Side-chain changes in a minibinder against a pyrophosphokinase

The target is 2-amino-4-hydroxy-6-hydroxymethyldihydropteridine pyrophosphokinase.

Target sequence: MSSVLIALGGNVGDVRATFKSAISHICGATQASLVARSSDYRTPPWGEEDQPPFINACIEIRTSLDPLALLATLHRIEKRFGRDRANERRWGPRTLDLDILAYDNGTISTPELTLPHPRLFERAFVLVPLAEIAPDRKIGERTPREALAQHSTEGIERLSD

Starting binder sequence: QPKFNYEPLSPQEYKEAIEFFKDKENRKKLRAWKKEQGMEKPYDQEQLFDASMTVYRQEKAKQ

Nothing here is measured in an experiment: all structures and binding outcomes are computed predictions.

What is the best estimate for Y14L: does it strengthen, weaken or preserve binding? It weakens binding, by this prediction, so the starting design stays. Tyr14, in the binder's first helix, rests against target Trp46, Ala124, His151 and Ser152. With leucine there, no reliable bound arrangement emerges. Leucine may fit this surface less well, but there are no trustworthy new contacts to explain the loss.

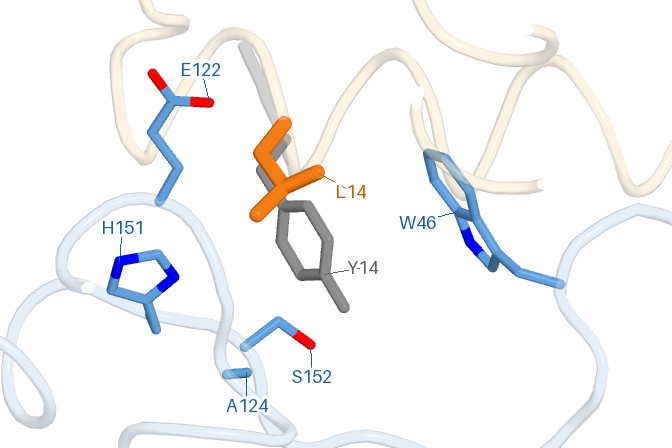
Y14L beside target Trp46, Ala124, His151 and Ser152, with the old side chain in gray, the new one in orange and target residues in blue. Throughout, dashed lines are the polar contacts of just the one model drawn; the text goes by what most predictions agree on, which may be fewer bonds.

Suppose D44P were present. Would the design become a poorer binder? No, it is predicted to be a better one, and it becomes the best design so far. Asp44, in the loop before the binder's third helix, holds a negative charge close to target Asp97. Proline removes that charge and lies against target Arg94. Relief of repulsion is a likely reason for the gain, and proline's rigid ring may also steady the start of the helix.

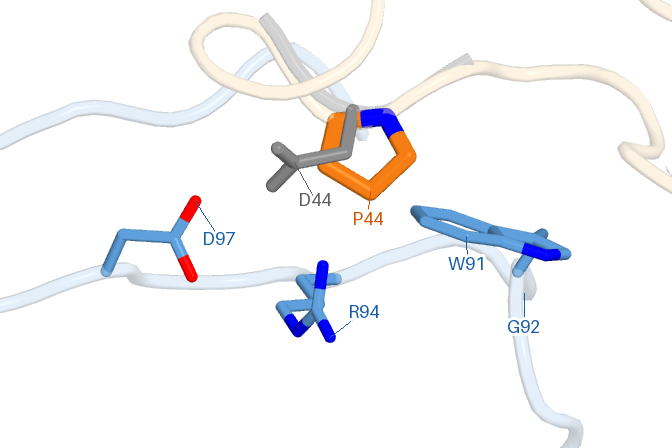
D44P with target Trp91, Gly92, Arg94 and Asp97.

Can Y14I/I18R be regarded as beneficial for engaging the target? Yes, the pair is computed to be beneficial, and both mutations are carried forward with D44P. In the binder's first helix, Ile14 keeps tyrosine's contact with target Trp46 and trades Ala124, His151 and Ser152 for Glu122. Binder Arg18 leans on the same tryptophan, as isoleucine did, a role that suits its long chain and flat tip. Position 14 evidently need not be aromatic, but neither mutation can take the credit alone.

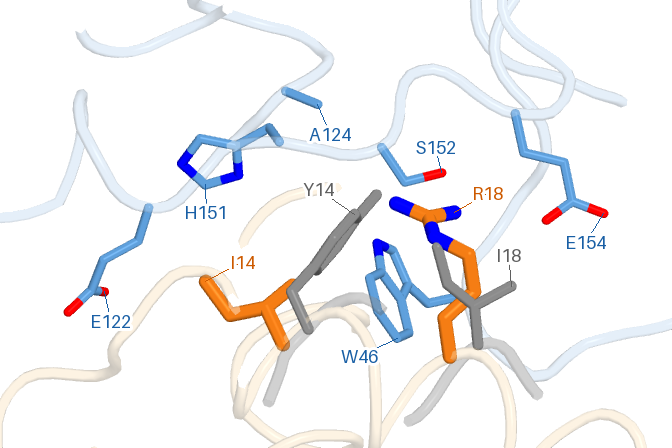
Y14I/I18R with target Trp46, Glu122, His151 and Glu154.

If we swap in E46Q, does the binder hold onto the target any differently? Not really: predicted binding is much as before, and glutamate stays. Glu46, in the binder's third helix, touches target Arg123 and sits near the like charge of Asp99. Glutamine keeps the first contact and hydrogen-bonds to Asp99. Nearby, target Arg119 gains a salt bridge with binder Asp50 but loses its packing with binder Tyr6, so the changes may offset one another.

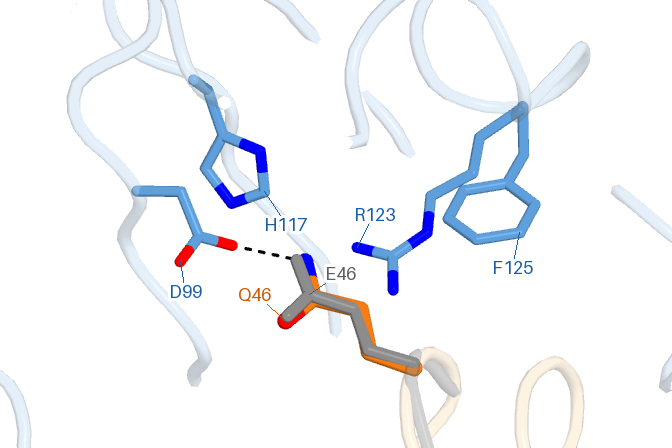
E46Q with target Asp99, His117, Arg123 and Phe125.

Does binding rise after Y6Q? No, it stays about flat in the prediction, and the mutation is not kept. Tyr6, in the binder's opening loop, lies against target Arg119 and makes a backbone hydrogen bond with it. Glutamine only grazes that arginine. Giving up these contacts costs little, which suggests that they are peripheral.

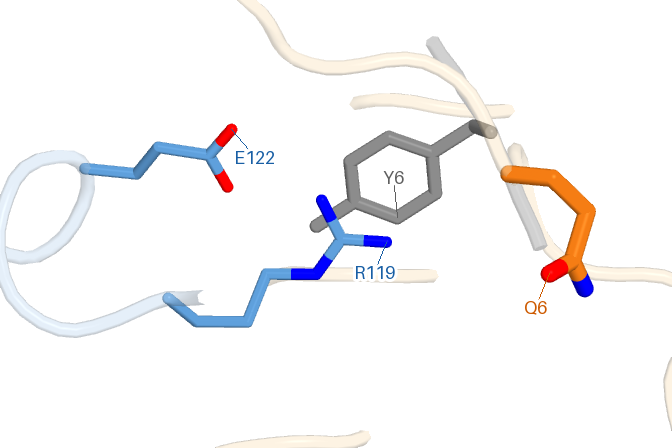
Y6Q with target Arg119 and Glu122.

How about L9H/Y43K: good or bad for binding? Bad; predicted binding drops sharply, and both loop mutations are set aside. Binder His9 retains leucine's packing and backbone hydrogen bond with target Glu122. Binder Tyr43 had rested on target Glu48 and Gln51, with a backbone hydrogen bond to the latter, whereas lysine only brushes Gln51 and Phe54. Binder Lys41 also loses its salt bridges to target Glu48 and Asp50, and binder Pro42 leaves target Pro93. The losses point toward the loop around position 43, though the two mutations are not separated.

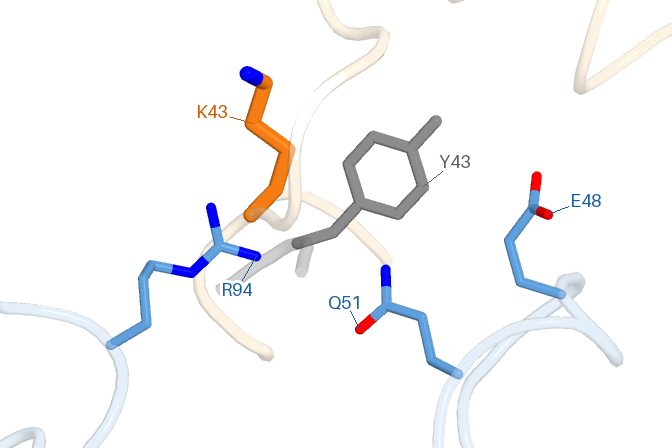
Y43K with target Glu48, Gln51 and Arg94.

Would Y43I be expected to strengthen, weaken or preserve binding? It preserves it, by this estimate, and tyrosine remains. Isoleucine gives up the ring's packing against target Glu48 and Gln51 but keeps the backbone hydrogen bond to Gln51. Binder Arg27 and Lys34 exchange salt-bridge partners, taking target Glu48 and Glu49 respectively. The placement of this loop's backbone may matter more than the aromatic ring.

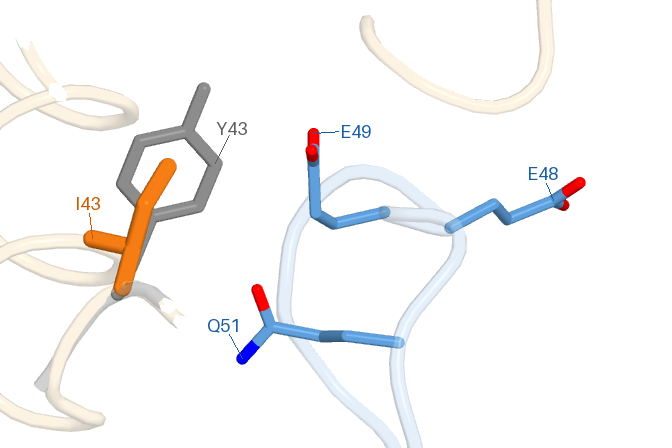
Y43I with target Glu48, Glu49 and Gln51.

Suppose the binder carried E46G. Would it bind more poorly? No, it is modelled as binding better, and this variant becomes the best design so far. Glycine removes the negative charge beside target Asp99 and makes a backbone hydrogen bond to target Arg123. Target Arg119 exchanges its contacts with binder Tyr6 for a backbone hydrogen bond with Asn5 and a salt bridge with Asp50, while binder Lys41 loses its bridge to target Glu48. Glutamine also removed the charge, without benefit, so glycine's small size or backbone freedom probably contributes.

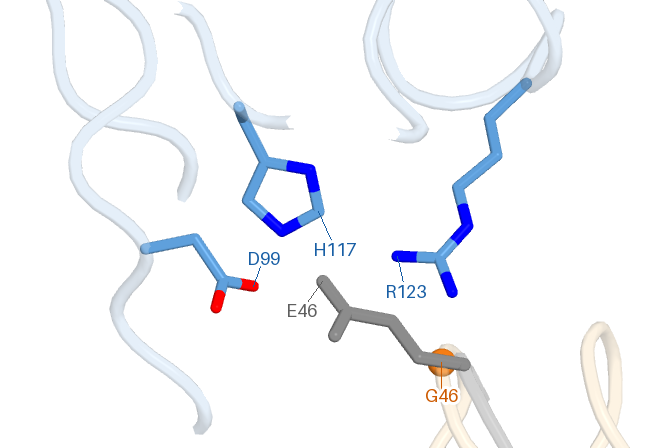
E46G with target Asp99, His117 and Arg123.

Can L30W be counted as a help in engaging the target? No, it is predicted to be highly detrimental and is dropped. Leu30, in the binder's second helix, sits against target Gly47. Tryptophan instead hydrogen-bonds to target Glu49, and binder Tyr6 regains its packing with target Arg119. Neither makes up for the change, perhaps because the large ring fits badly so close to the backbone of the target loop.

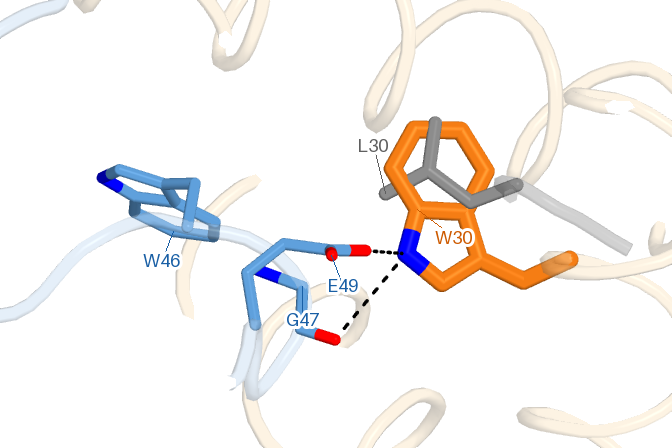
L30W with target Trp46, Gly47 and Glu49.

With L9V/R18E swapped in, does the binder's hold change? Not really; the computed hold is about the same, and neither mutation is retained. In the binder's opening loop, Val9 preserves the packing and backbone hydrogen bond with target Glu122. In its first helix, Glu18 still lies against target Trp46, now joined by binder Ala17. Tolerance of the reversed charge, at least in this pair, suggests that position 18 mainly supplies packing.

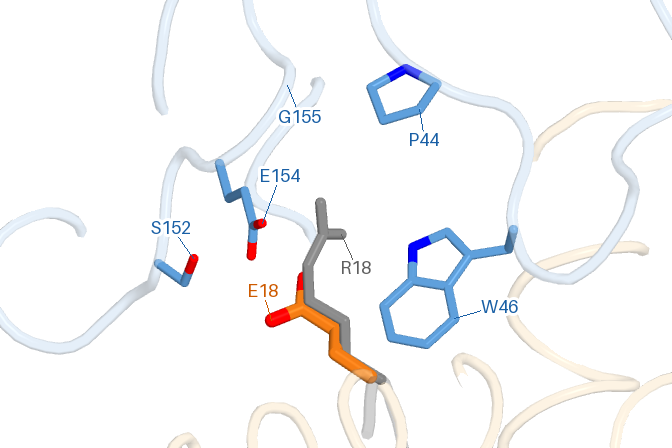
R18E with target Pro44, Trp46, Ser152 and Glu154.

Does L9M/R27E make binding rise? No, predicted binding stays level, and the best design so far is unchanged. Binder Met9 keeps the backbone hydrogen bond to target Glu122 but loses the packing. In the binder's second helix, Glu27 still touches target Gly47, but a like-charge pairing replaces arginine's salt bridge to Glu49. Binder Arg18 gains a hydrogen bond to the backbone of target Pro45, while binder Asn5 loses its bond to target Arg119 and binder Leu48 leaves target Glu48. The Glu49 bridge appears dispensable in this combination.

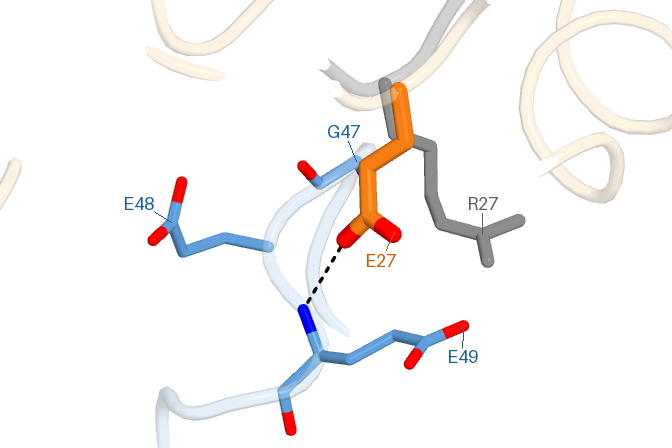
R27E with target Gly47, Glu48 and Glu49.

And Q45L, good or bad for binding? Bad; modelled affinity falls a long way, so glutamine stays. Gln45, at the start of the binder's third helix, hydrogen-bonds to target Thr43 and Asn56 while nestling against Phe54 and Phe125. Leucine touches Thr43 and both rings, but its side chain cannot form hydrogen bonds. Elsewhere, binder Lys41 regains its bridge to target Glu48 and binder Leu30 leaves target Gly47. The site probably needs an amide to satisfy its polar groups.

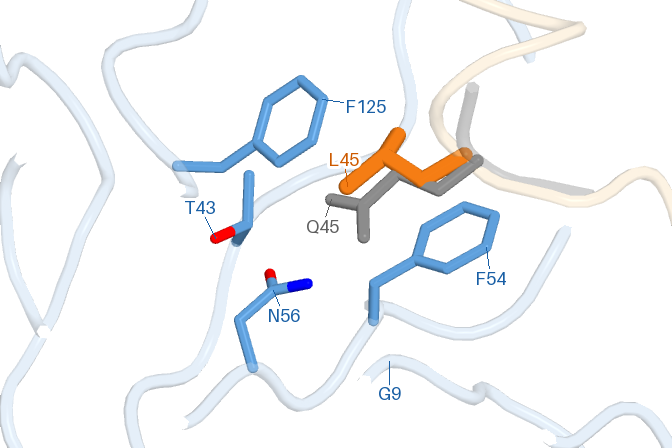
Q45L with target Thr43, Phe54, Asn56 and Phe125.

What is the estimate for A17G: stronger, weaker or unchanged binding? Weaker, by this prediction, and alanine is kept. Position 17 in the binder's first helix makes only glancing contact with target Trp46 in either form, so the contacts do not explain the result. Glycine's flexibility may make the helix less stable.

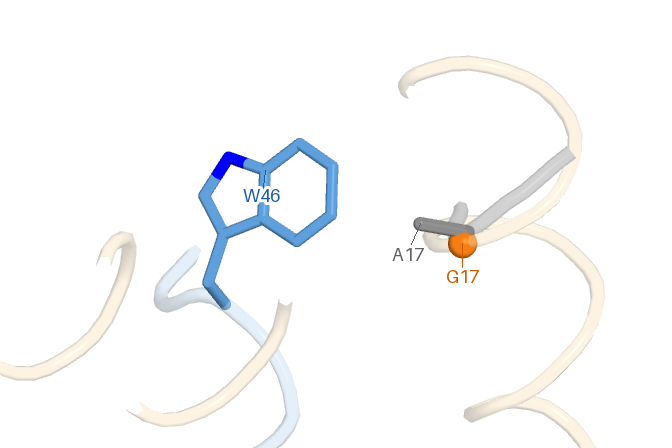
A17G beside target Trp46.

Suppose M53Y were introduced. Would that make a poorer binder? Yes, a much poorer one in the prediction, and it is not carried forward. Met53, in the binder's third helix, rests on target Trp46. Tyrosine gives this up for a hydrogen bond to the backbone of target Glu122. Binder Ile14 also leaves Trp46, binder Leu9 loses its packing with Glu122, and binder Asn5 loses its bond to target Arg119, although binder Lys41 gains packing against target Asp50. The rigid ring seems to disrupt a cluster that flexible methionine fits into.

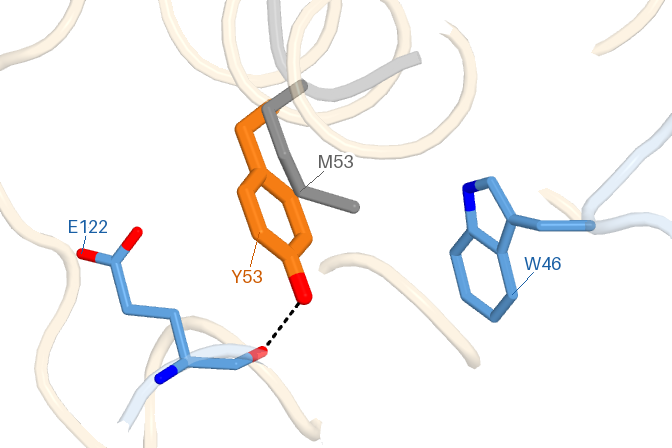
M53Y with target Trp46 and Glu122.

Is L48F beneficial for engagement of the target? No, it is computed to be very harmful, and leucine stays. From the binder's third helix, Leu48 fits among target Pro45, Trp46, Glu48 and Phe54. Phenylalanine keeps the first three but meets Gln51 in place of Phe54. Binder Tyr43 loses its packing with target Glu48 and Gln51, while binder Lys41 picks up Gln51. Y43I lost that same packing harmlessly, so a poor fit of the larger ring is the likelier cause.

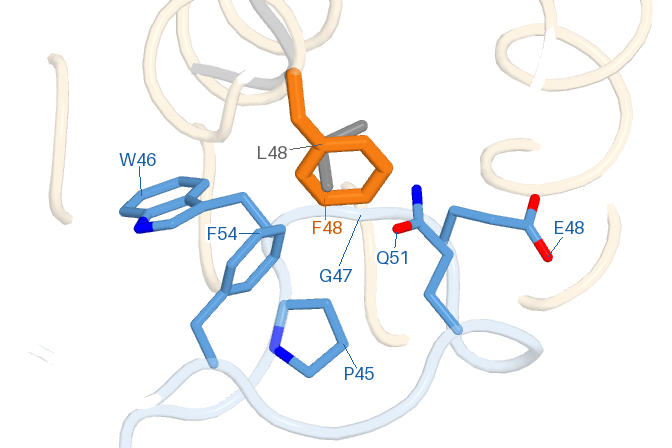
L48F with target Pro45, Trp46, Glu48, Gln51 and Phe54.

If L30A is swapped in, is the target held any differently? Not really; predicted binding is similar, and the mutation is not adopted. Alanine scarcely reaches target Gly47, where leucine rested. Binder Phe21 gains contact with target Trp46, binder Ser52 hydrogen-bonds to that residue's backbone, and binder Lys41 bridges to target Glu48, all of which may compensate. Taken with L30W, this suggests that position 30 tolerates shrinking far better than added bulk.

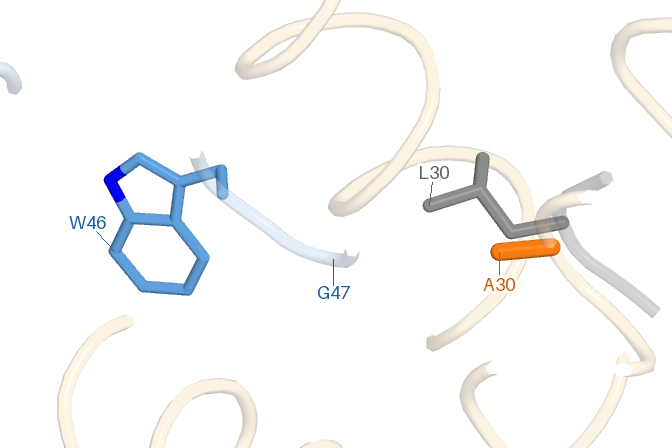
L30A with target Trp46 and Gly47.

Does binding go up after K34I? No, computed binding holds steady, and lysine remains. Lys34, in the binder's second helix, lies along target Glu48 and forms a salt bridge with it. Isoleucine makes no lasting contact with the target. Binder Arg31 comes to rest against Glu48 while binder Tyr43 leaves it. The bridge may be worth little, or the neighbouring arginine may partly cover for it.

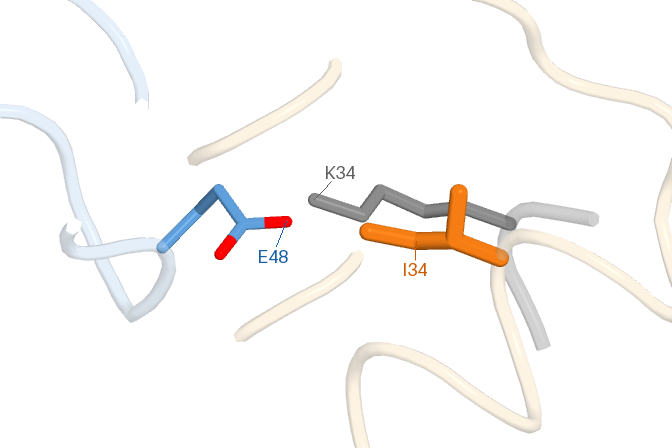
K34I beside target Glu48.

What about Y6D/S52Y: good or bad for binding? Bad; predicted affinity drops steeply, and neither mutation is kept. In the binder's opening loop, Asp6 forms a salt bridge with target Arg119, which tyrosine only skims in the best design so far. In its third helix, Tyr52 touches target Trp46 as serine did. However, binder Lys22 loses its bridge to target Glu154, binder Leu30 leaves target Gly47, and binder Gln45 loses its hydrogen bond to target Thr43. Bulk at position 52 may push the binder out of place, but neither mutation is tested alone.

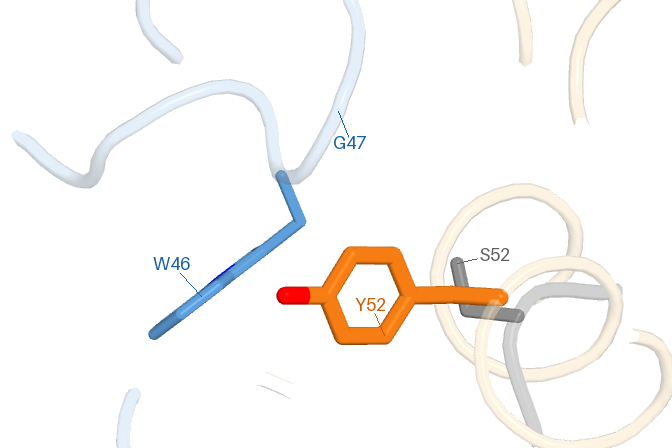
S52Y with target Trp46 and Gly47.

The best design overall carries Y14I/I18R/D44P/E46G. It is predicted to bind far better than the starting design, and its interface is modelled with confidence.

Final binder sequence: QPKFNYEPLSPQEIKEAREFFKDKENRKKLRAWKKEQGMEKPYPQGQLFDASMTVYRQEKAKQ

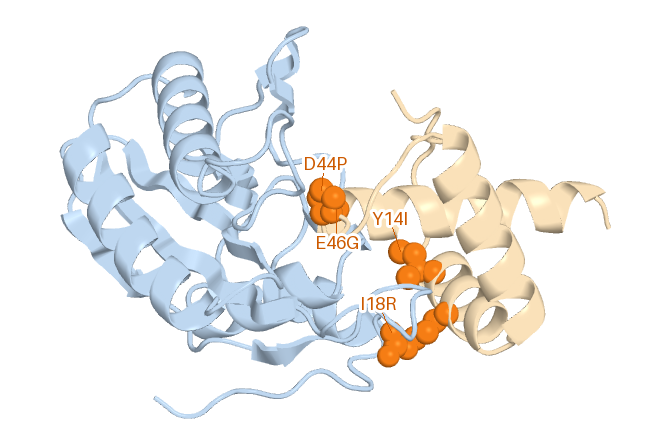
The whole final complex, with the target in pale blue, the binder in pale orange and the side chains that differ from the start as orange spheres.

What, then, does this target want from a binder? The predictions favor close packing around target Trp46, supplied by binder Ile14, Arg18, Leu48, Phe49, Ser52 and Met53. Fit appears to count for more than size: leucine is preferred to phenylalanine at 48, methionine to tyrosine at 53, and possibly a small residue at 52. Ile14 and Arg18 are favored as a pair, with helix-supporting alanine at 17.

On the polar side, the predictions favor binder Gln45 for its hydrogen bonds to target Thr43 and Asn56, and a residue at 43, such as tyrosine or isoleucine, that preserves the backbone bond to target Gln51. Near target Asp97 and Asp99, they favor proline at binder position 44 and glycine at 46 over acidic residues. Binder Asp50 pairs with target Arg119 and Arg123, though it, like Phe49, is never varied.

Binder positions 6, 9, 27 and 34 each accept some substitutions with little predicted change. The things to avoid, by these predictions, are aromatic bulk at 30, 48 and 53, leucine at 45 or as a lone change at 14, glycine at 17, and the pairs L9H/Y43K and Y6D/S52Y.